The target is a phospholipid-binding protein from Neocallimastigaceae. Its binding site was made mostly of loops, presenting Cys51, Pro52 and Ile53 in one stretch, Trp85 and Gly86 in another, and Lys91, Arg94 and Pro96 in a third, with Trp56 contributed by a strand.

Target sequence: MFTVTSKSFTNKGPLDIKYSNFGEDVNPELTWTNVPEGTKSFCIINDDPDCPIGTWVHWLVKNIPANVNSVPENSVPGEEVTTSWGVKGYKGPRPPSGTHRYFFKVYALKTETMKANNVDDFYKEAEANKIAVAEIYGTFSKPK

Starting binder, a helical minibinder of 78 residues: NEREEELRELLEFLEDLAAEAEAAERDGNEEAAIALISMFAAWYAYIEERFGGEPFSEETREQFERYKRLYREYRRRQ

Co-folded model of the target and the binder:
């Protein structure tokens, strides 16, 4: 099964402040394995579905080469796309209240490239061209 | 109480968004400014619906009205 893990956090466990907007604001490490046959590229979506005003997107990366199986901390493995924050690049958790889940989704895609340049087009294109999706999530609450 | 604390946290978050939007405006970062004022407006509406009773200061309400006008200007350029 196409699977993603992290050296930075345990699935369903807490995200260290390092990976949040209150800390170093850098992406965690991700490693994926059991890549499906026919994969031509990957993309990454990091989003928060627990936001009461709608799913909030924190990181979008497209055009990750098929021979790439991991991303180190604070590293860009492909081309970053403008997120819900209006910026290109990772912007970590900043929940106004409560504990939110932050999903890191790695899409194995049947195409070599994606054309999407905004959030809505990114999701649409990723879903249309996916072979498989692997996901892991961490939790975060605003520091007291 | 917990409901009052939640409201306080959300109002503080609105202030933070306004500060970031002002910085994006000053820096000429139009994409970030549009996203931040849109986020402000969405959270403003959420707070109003959830808590009622006009929980906003006059300053916050004036900022919301300013952001509605600013958003229309940005949208016309898109």
């Amino acid at each position: 099964m196409f699977t993603v893990t992290s050296k930075s956090f345990t699935n369903k466990g807490p995200l260290d402040i390092k990976y949040s907007n209150f800390g170093e604001d850098v992406n965690p490490e991700l490693t994926w394995t059991n890549v499906p046959e026919g994969t031509k590229s990957f993309c990454i979506i990091n989003d928060d579905p627990d936001c009461p005003i709608g799913t909030w997107v924190h990181w979008l990366v497209k055009n990750i080469p098929a021979n790439v199986n991991s991303v180190p901390e604070n590293s860009v493995p492909g081309e970053e796309v403008t997120t819900s924050w209006g910026v290109k690049g990772y912007k970590g958790p900043r929940p106004p209240s409560g504990t939110h889940r932050y999903f890191f989704k790695v899409y194995a895609l049947k195409t070599e490239t994606m054309k999407a340049n905004n959030v809505d087009d990114f999701y649409k294109e990723a879903e249309a061209n996916k072979i498989a999706v692997a996901e892991i999530y961490g939790t975060f609450s605003k520091p007291k | 109480n917990e409901r009052e604390e939640e409201l306080r946290e959300l109002l503080e978050f609105l202030e933070d968004l306004a500060a970031e939007a002002e910085a994006a405006e000053r820096d000429g970062n139009e994409e970030a400014a549009i996203a931040l004022i849109s986020m402000f407006a969405a959270w403003y509406a959420y707070i109003e619906e959830r808590f009622g009773g006009e929980p906003f200061s006059e300053e916050t309400r004036e900022q919301f009205e300013r952001y509605k006008r600013l958003y229309r200007e940005y949208r016309r350029r898109q």

At the start, the binder's first helix laid Leu10 and Phe13 against target Pro96, while its Asp16 and Glu20 formed salt bridges with target Arg94, and Glu20 another with Lys91. On the second helix, Ala32, Ala35, Leu36 and Met39 met the target's Trp56, Trp85 and Gly86, and Ala42, Trp43 and Tyr46 covered the area around target Ile53.

All structures and outcomes here were computed, not measured. Each variant was compared with the baseline, the best design up to that point.

## Variant 1: W43Q

Following W43Q, the target was predicted to be bound far worse than by the baseline. Binder Trp43, on the second helix, had packed against target Cys51, Pro52, Ile53 and Pro96. Glutamine only grazed the last two, and binder Tyr46 also lost its contact with Ile53. A flexible, polar side chain was probably a poor substitute for a broad ring on this nonpolar patch.

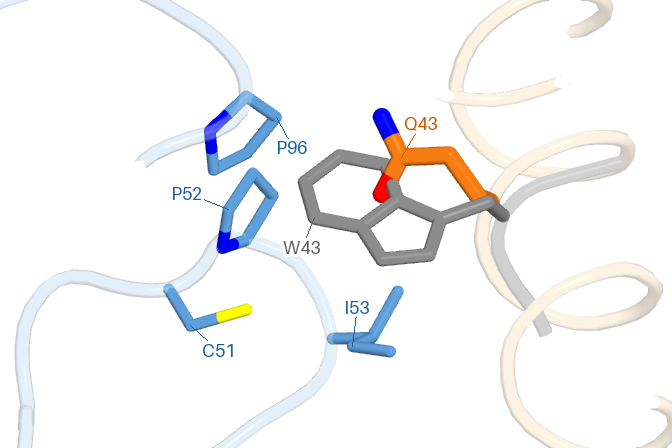
W43Q beside target Cys51, Pro52, Ile53 and Pro96, with the old side chain in gray, the new one in orange and target residues in blue. These views use one predicted model apiece and draw its polar contacts as dashes; some don't hold up in repeat predictions, and the text doesn't count them.

## Variant 2: F13W/Y46M

The modelled interface after F13W/Y46M was about as stable as before. On the first helix, Trp13 extended phenylalanine's contact with target Pro96 to Arg94 and Pro95. On the second, Met46 kept target Ile53 but gave up Pro52. The binder shifted, gaining contacts that included a hydrogen bond from its Ser38 to the backbone of target Trp85, while losing two salt bridges and Leu36's packing on Trp85. Gains and losses may have cancelled, and neither mutation could be judged separately.

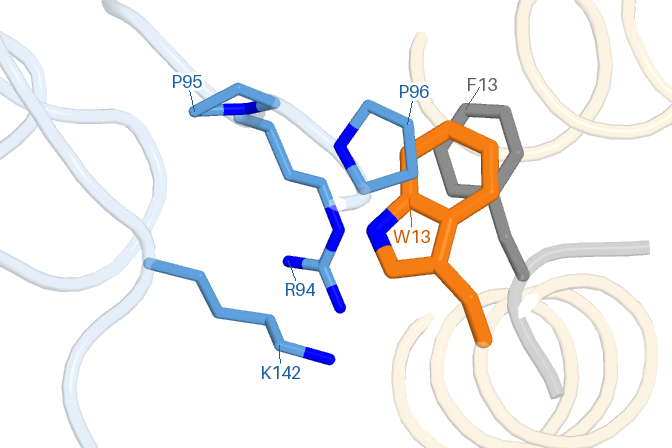
F13W with target Arg94, Pro95, Pro96 and Lys142.

## Variant 3: W43L

Once W43L was in the sequence, predicted affinity was far lower. Of the four target residues that tryptophan had covered, leucine packed only on Ile53. With the glutamine result, this suggested that being hydrophobic was not enough at position 43: the side chain also needed the reach and flat face to span the patch.

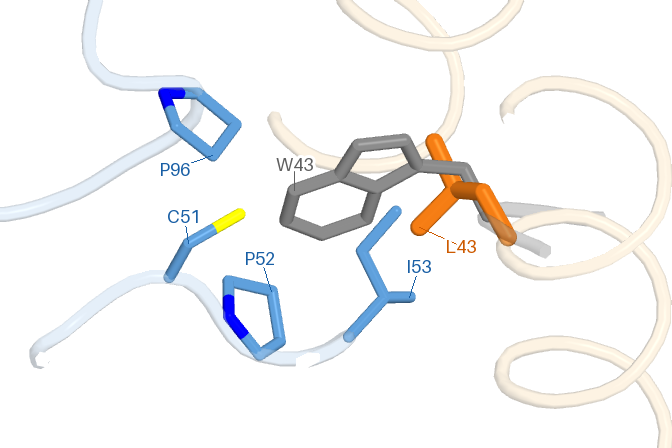
W43L with target Cys51, Pro52, Ile53 and Pro96.

## Variant 4: E31L

With E31L, the binder was expected to hold the target about as well as the baseline did. Glu31, near the start of the second helix, had only brushed target Thr82 and Gly86, and leucine brushed Gly86 alone. Neither packed closely, which may explain why trading a charge for a nonpolar group mattered little.

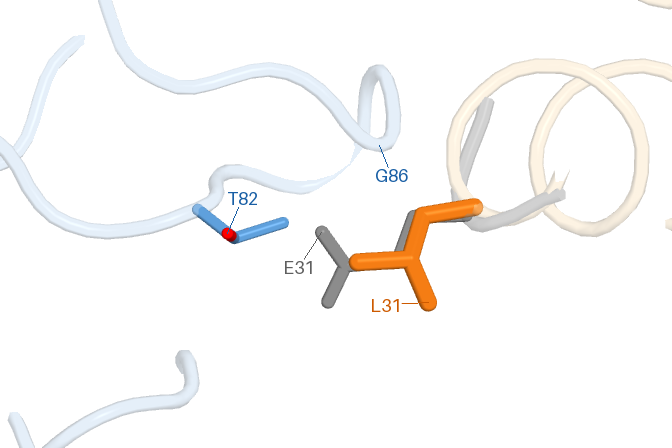
E31L with target Thr82 and Gly86.

## Variant 5: D16E/M39L

D16E/M39L left the computed stability of the interface essentially unchanged. Binder Glu16 kept aspartate's salt bridge to target Arg94, and binder Leu39 packed on target Trp56 and Trp85 as methionine had. Both mutations preserved the chemistry of their positions, an acid facing a cation and an aliphatic chain against aromatic rings. Neither was kept.

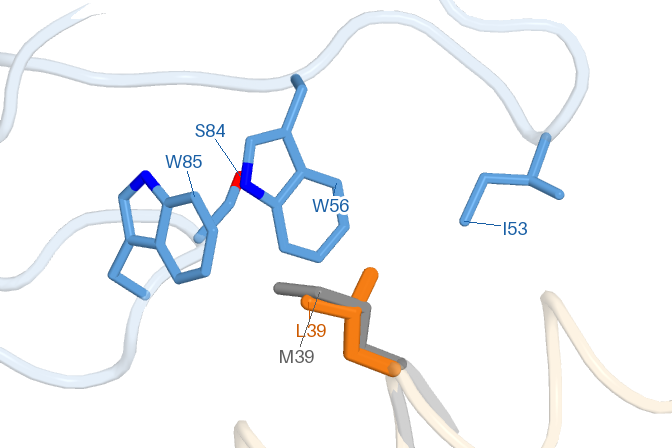
M39L with target Ile53, Trp56, Ser84 and Trp85.

## Variant 6: W43Y

With W43Y in place, predicted affinity was higher, and this variant became the baseline. Tyrosine packed on the same four target residues as tryptophan: Cys51, Pro52, Ile53 and Pro96. Flat aromatic faces stack well against proline rings, which fitted the poor showing of glutamine and leucine. The contacts did not explain tyrosine's advantage over tryptophan, especially as binder Asp16 lost its salt bridge to target Arg94 and binder Tyr46 its packing on Ile53.

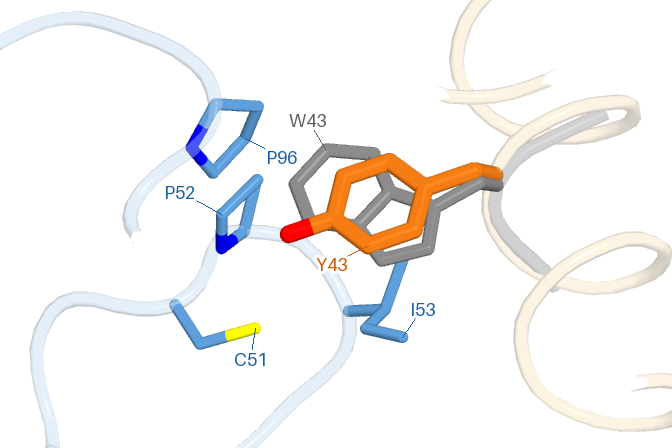
W43Y with target Cys51, Pro52, Ile53 and Pro96.

## Variant 7: L17F

Following L17F, modelled binding was weaker than the new baseline's. Leu17, on the binder's first helix, had made only slight contact with target Arg94, whereas phenylalanine packed against it. However, binder Ala32 lost its backbone hydrogen bond to target Gly86, and binder Leu36 came off target Trp85. The rigid ring may have gained its local contact at the expense of the second helix's fit.

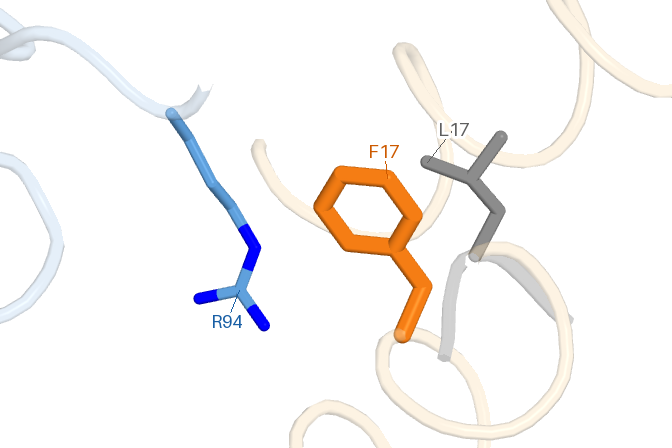
L17F with target Arg94.

## Variant 8: A35R

After A35R, the interface was predicted to be roughly as stable as before. Ala35, on the binder's second helix, had rested on target Trp85. Arginine reached Val87 and Lys91 as well, bringing two positive charges close together. The binder moved, adding packing on target Pro95, Arg94 and Val87 but losing contacts that included its Glu20 salt bridge to Lys91 and the hydrogen bond to Gly86. Repulsion and lost polar contacts plausibly offset the extra packing, and the mutation was dropped.

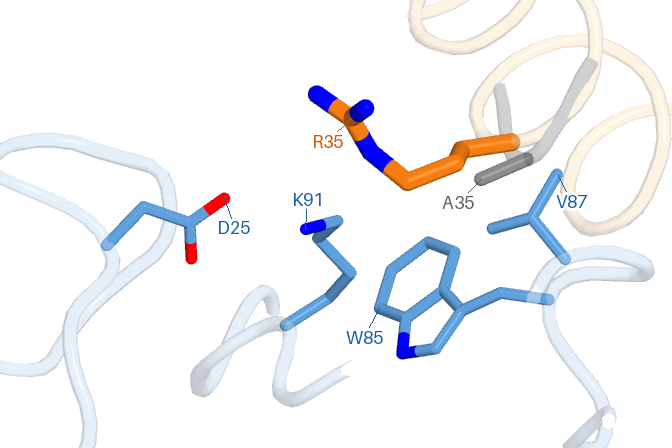
A35R with target Asp25, Trp85, Val87 and Lys91, the old binder laid onto the new pose.

## Variant 9: L17R

L17R lowered the computed affinity. In place of leucine's light touch, it set a positive charge close to target Arg94. Binder Asp16 regained its salt bridge to that residue, but binder Glu20 lost its own, and Phe13 no longer packed there. Repulsion between the arginines was a likely cause.

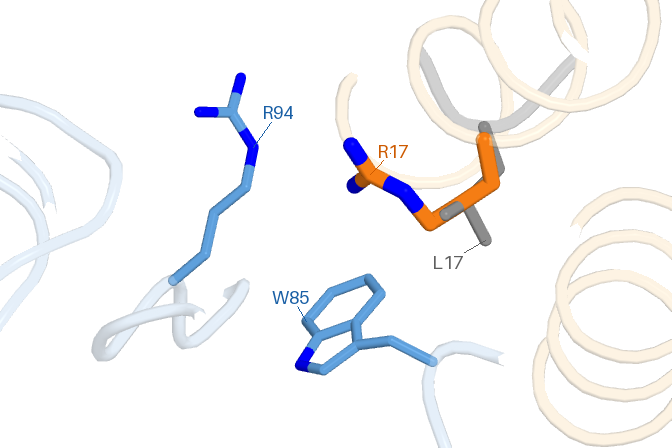
L17R with target Trp85 and Arg94.

## Variant 10: A32K/A42G

Following A32K/A42G, the target was predicted to be bound better, and both mutations were carried forward. Binder Ala32 had made a backbone hydrogen bond to target Gly86, while Lys32 instead packed on Val87, presumably through the hydrocarbon part of its side chain. Farther along the second helix, Gly42 barely reached target Ile53, on which alanine had packed. Binder Glu9 lost its packing on target Ser97, and Glu20 its salt bridge to Lys91. The Val87 contact may have helped, or the lost methyl group may have let the helix settle, but no variant separated the two mutations.

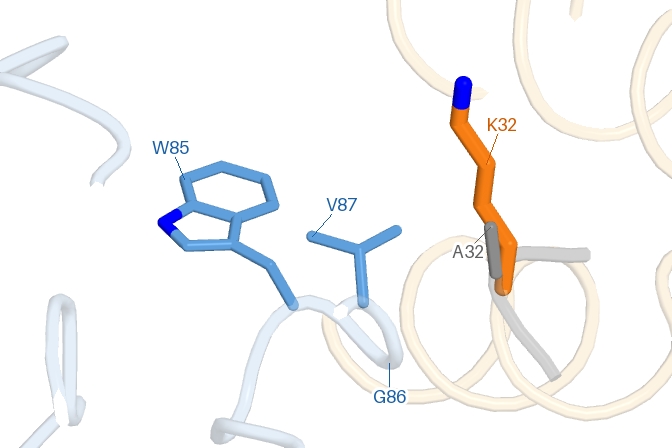
A32K with target Trp85, Gly86 and Val87.

## Variant 11: E9D

The interface after E9D was about as stable in the model as the baseline's. Glu9, on the binder's first helix, had skimmed target Pro96, Ser97 and Lys142. The shorter aspartate packed on Lys142 and formed a salt bridge with it. Such a pair at the edge of a site competes with water, which could explain the lack of benefit.

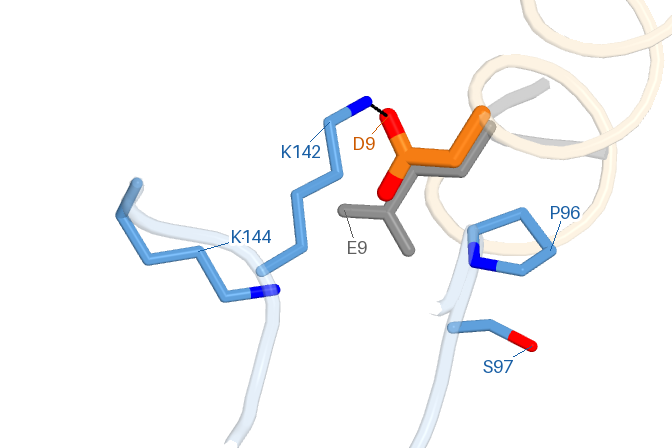
E9D with target Pro96, Ser97, Lys142 and Lys144.

## Variant 12: E9A/L10E

Once E9A/L10E was introduced, expected affinity stayed about the same. Binder Ala9 remained in marginal contact with target Pro96 and Lys142. Binder Glu10 retained leucine's packing on Pro96 and added a hydrogen bond to target Ser97. This part of the first helix appeared tolerant of changes in size and charge.

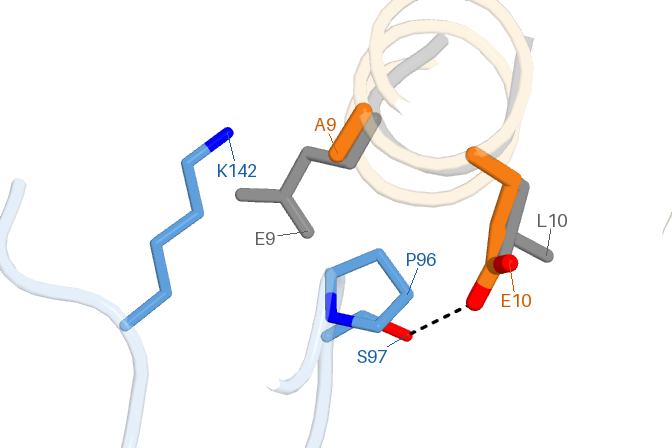
E9A/L10E with target Pro96, Ser97 and Lys142.

## Variant 13: D16E

With D16E alone, predicted binding matched the baseline's. Binder Asp16 by now only grazed target Arg94, and the longer glutamate restored the salt bridge. Binder Glu20 already paired with that arginine, so a second acid may have had little to add.

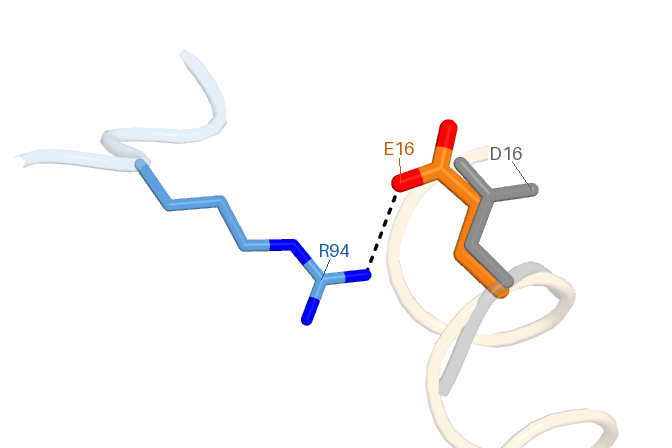
D16E with target Arg94.

## Variant 14: L17Y

The modelled interface after L17Y was far less stable. Tyrosine packed on target Trp85 and Arg94, where leucine had scarcely touched Arg94, so the contacts alone did not account for the drop. As with phenylalanine, a bulky ring may have crowded this spot, and a partly buried hydroxyl could have added to the cost.

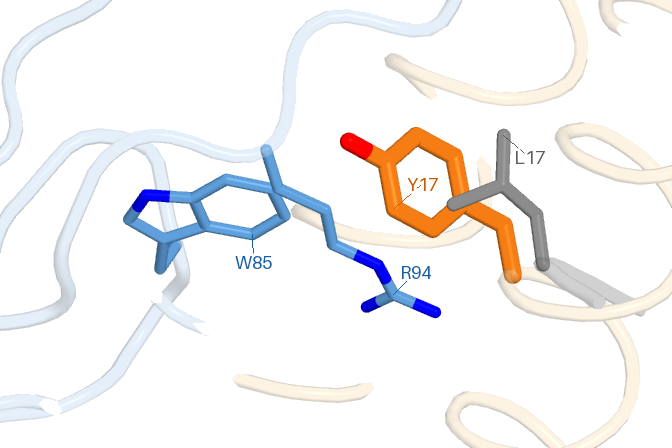
L17Y with target Trp85 and Arg94.

## Variant 15: A35G

With A35G in the sequence, predicted affinity rose, making this the baseline. Alanine had packed on target Trp85, whereas glycine only lightly touched Trp85 and Val87, and binder Glu31 now packed on Val87. Removing the methyl group may have let the second helix lie closer to this loop. That was not a simple size limit, since arginine had been tolerated here on an earlier baseline, with a shift of the binder.

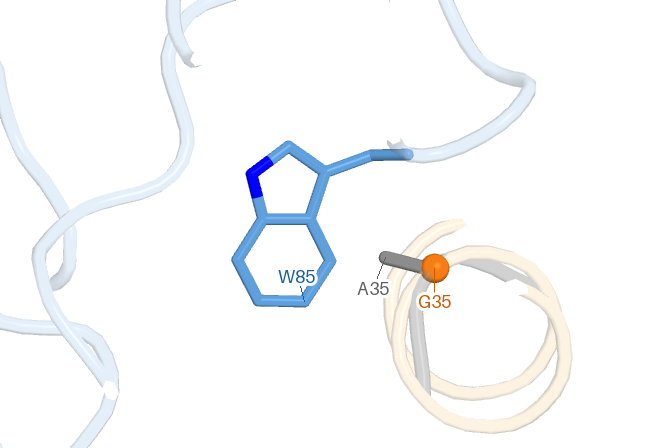
A35G with target Trp85, the old binder laid onto the new pose.

## Variant 16: L17M

Following L17M, the target was predicted to be bound about as well as by the baseline. Binder Leu17 now packed on target Arg94, and methionine did the same. A flexible, uncharged chain of similar size apparently fitted where rings and a positive charge had not. Leucine was retained.

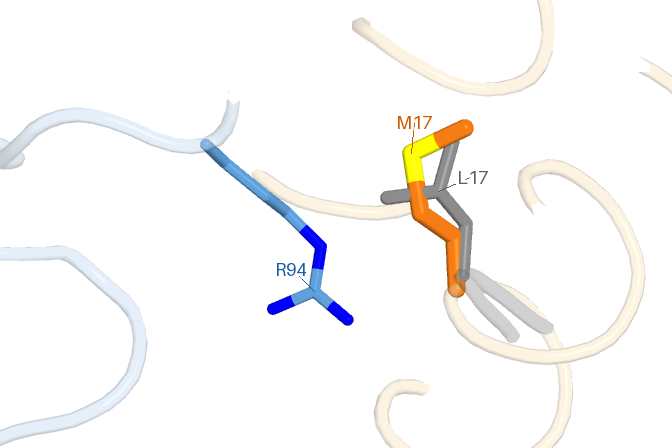
L17M with target Arg94.

## The final design

The best design was variant 15, carrying A32K/A35G/A42G/W43Y. It was predicted to bind far better than the starting design, with a confidently modelled interface.

Final sequence: NEREEELRELLEFLEDLAAEAEAAERDGNEEKAIGLISMFAGYYAYIEERFGGEPFSEETREQFERYKRLYREYRRRQ

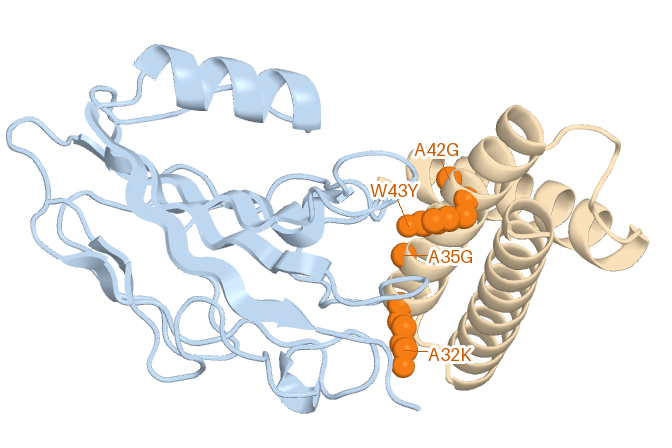
The whole final complex, with the target in pale blue, the binder in pale orange and the side chains that differ from the start as orange spheres.

## What the predictions favored

The second helix carried most of the interface. The clearest preference was for an aromatic ring at binder position 43, ideally tyrosine, spanning target Pro52, Ile53 and Pro96, with Tyr46 alongside. Glutamine and leucine there were strongly disfavored. Binder Met39 lay against target Trp56, Trp85 and Arg94, and leucine appeared acceptable in a paired change.

Beside the target's Trp85 to Val87 loop, the predictions favored glycine at binder position 35, and Lys32 and Gly42 were favored as a pair. In the final model, binder Ser38 hydrogen-bonded to the Trp85 backbone and Glu31 and Ile34 packed on Val87, while Tyr71 and Tyr74 of the third helix met Gly86 and Val87. Of these, only position 31 was varied.

On the first helix, Phe13 covered target Pro95 and Pro96, and Glu20 paired with Arg94, against which Leu17 and the second helix's Leu36 also packed. Position 17 was best left as a medium aliphatic residue, leucine or methionine, avoiding aromatic rings and positive charge. Extra salt bridges or hydrogen bonds from binder positions 9, 10 and 16 brought no predicted gain.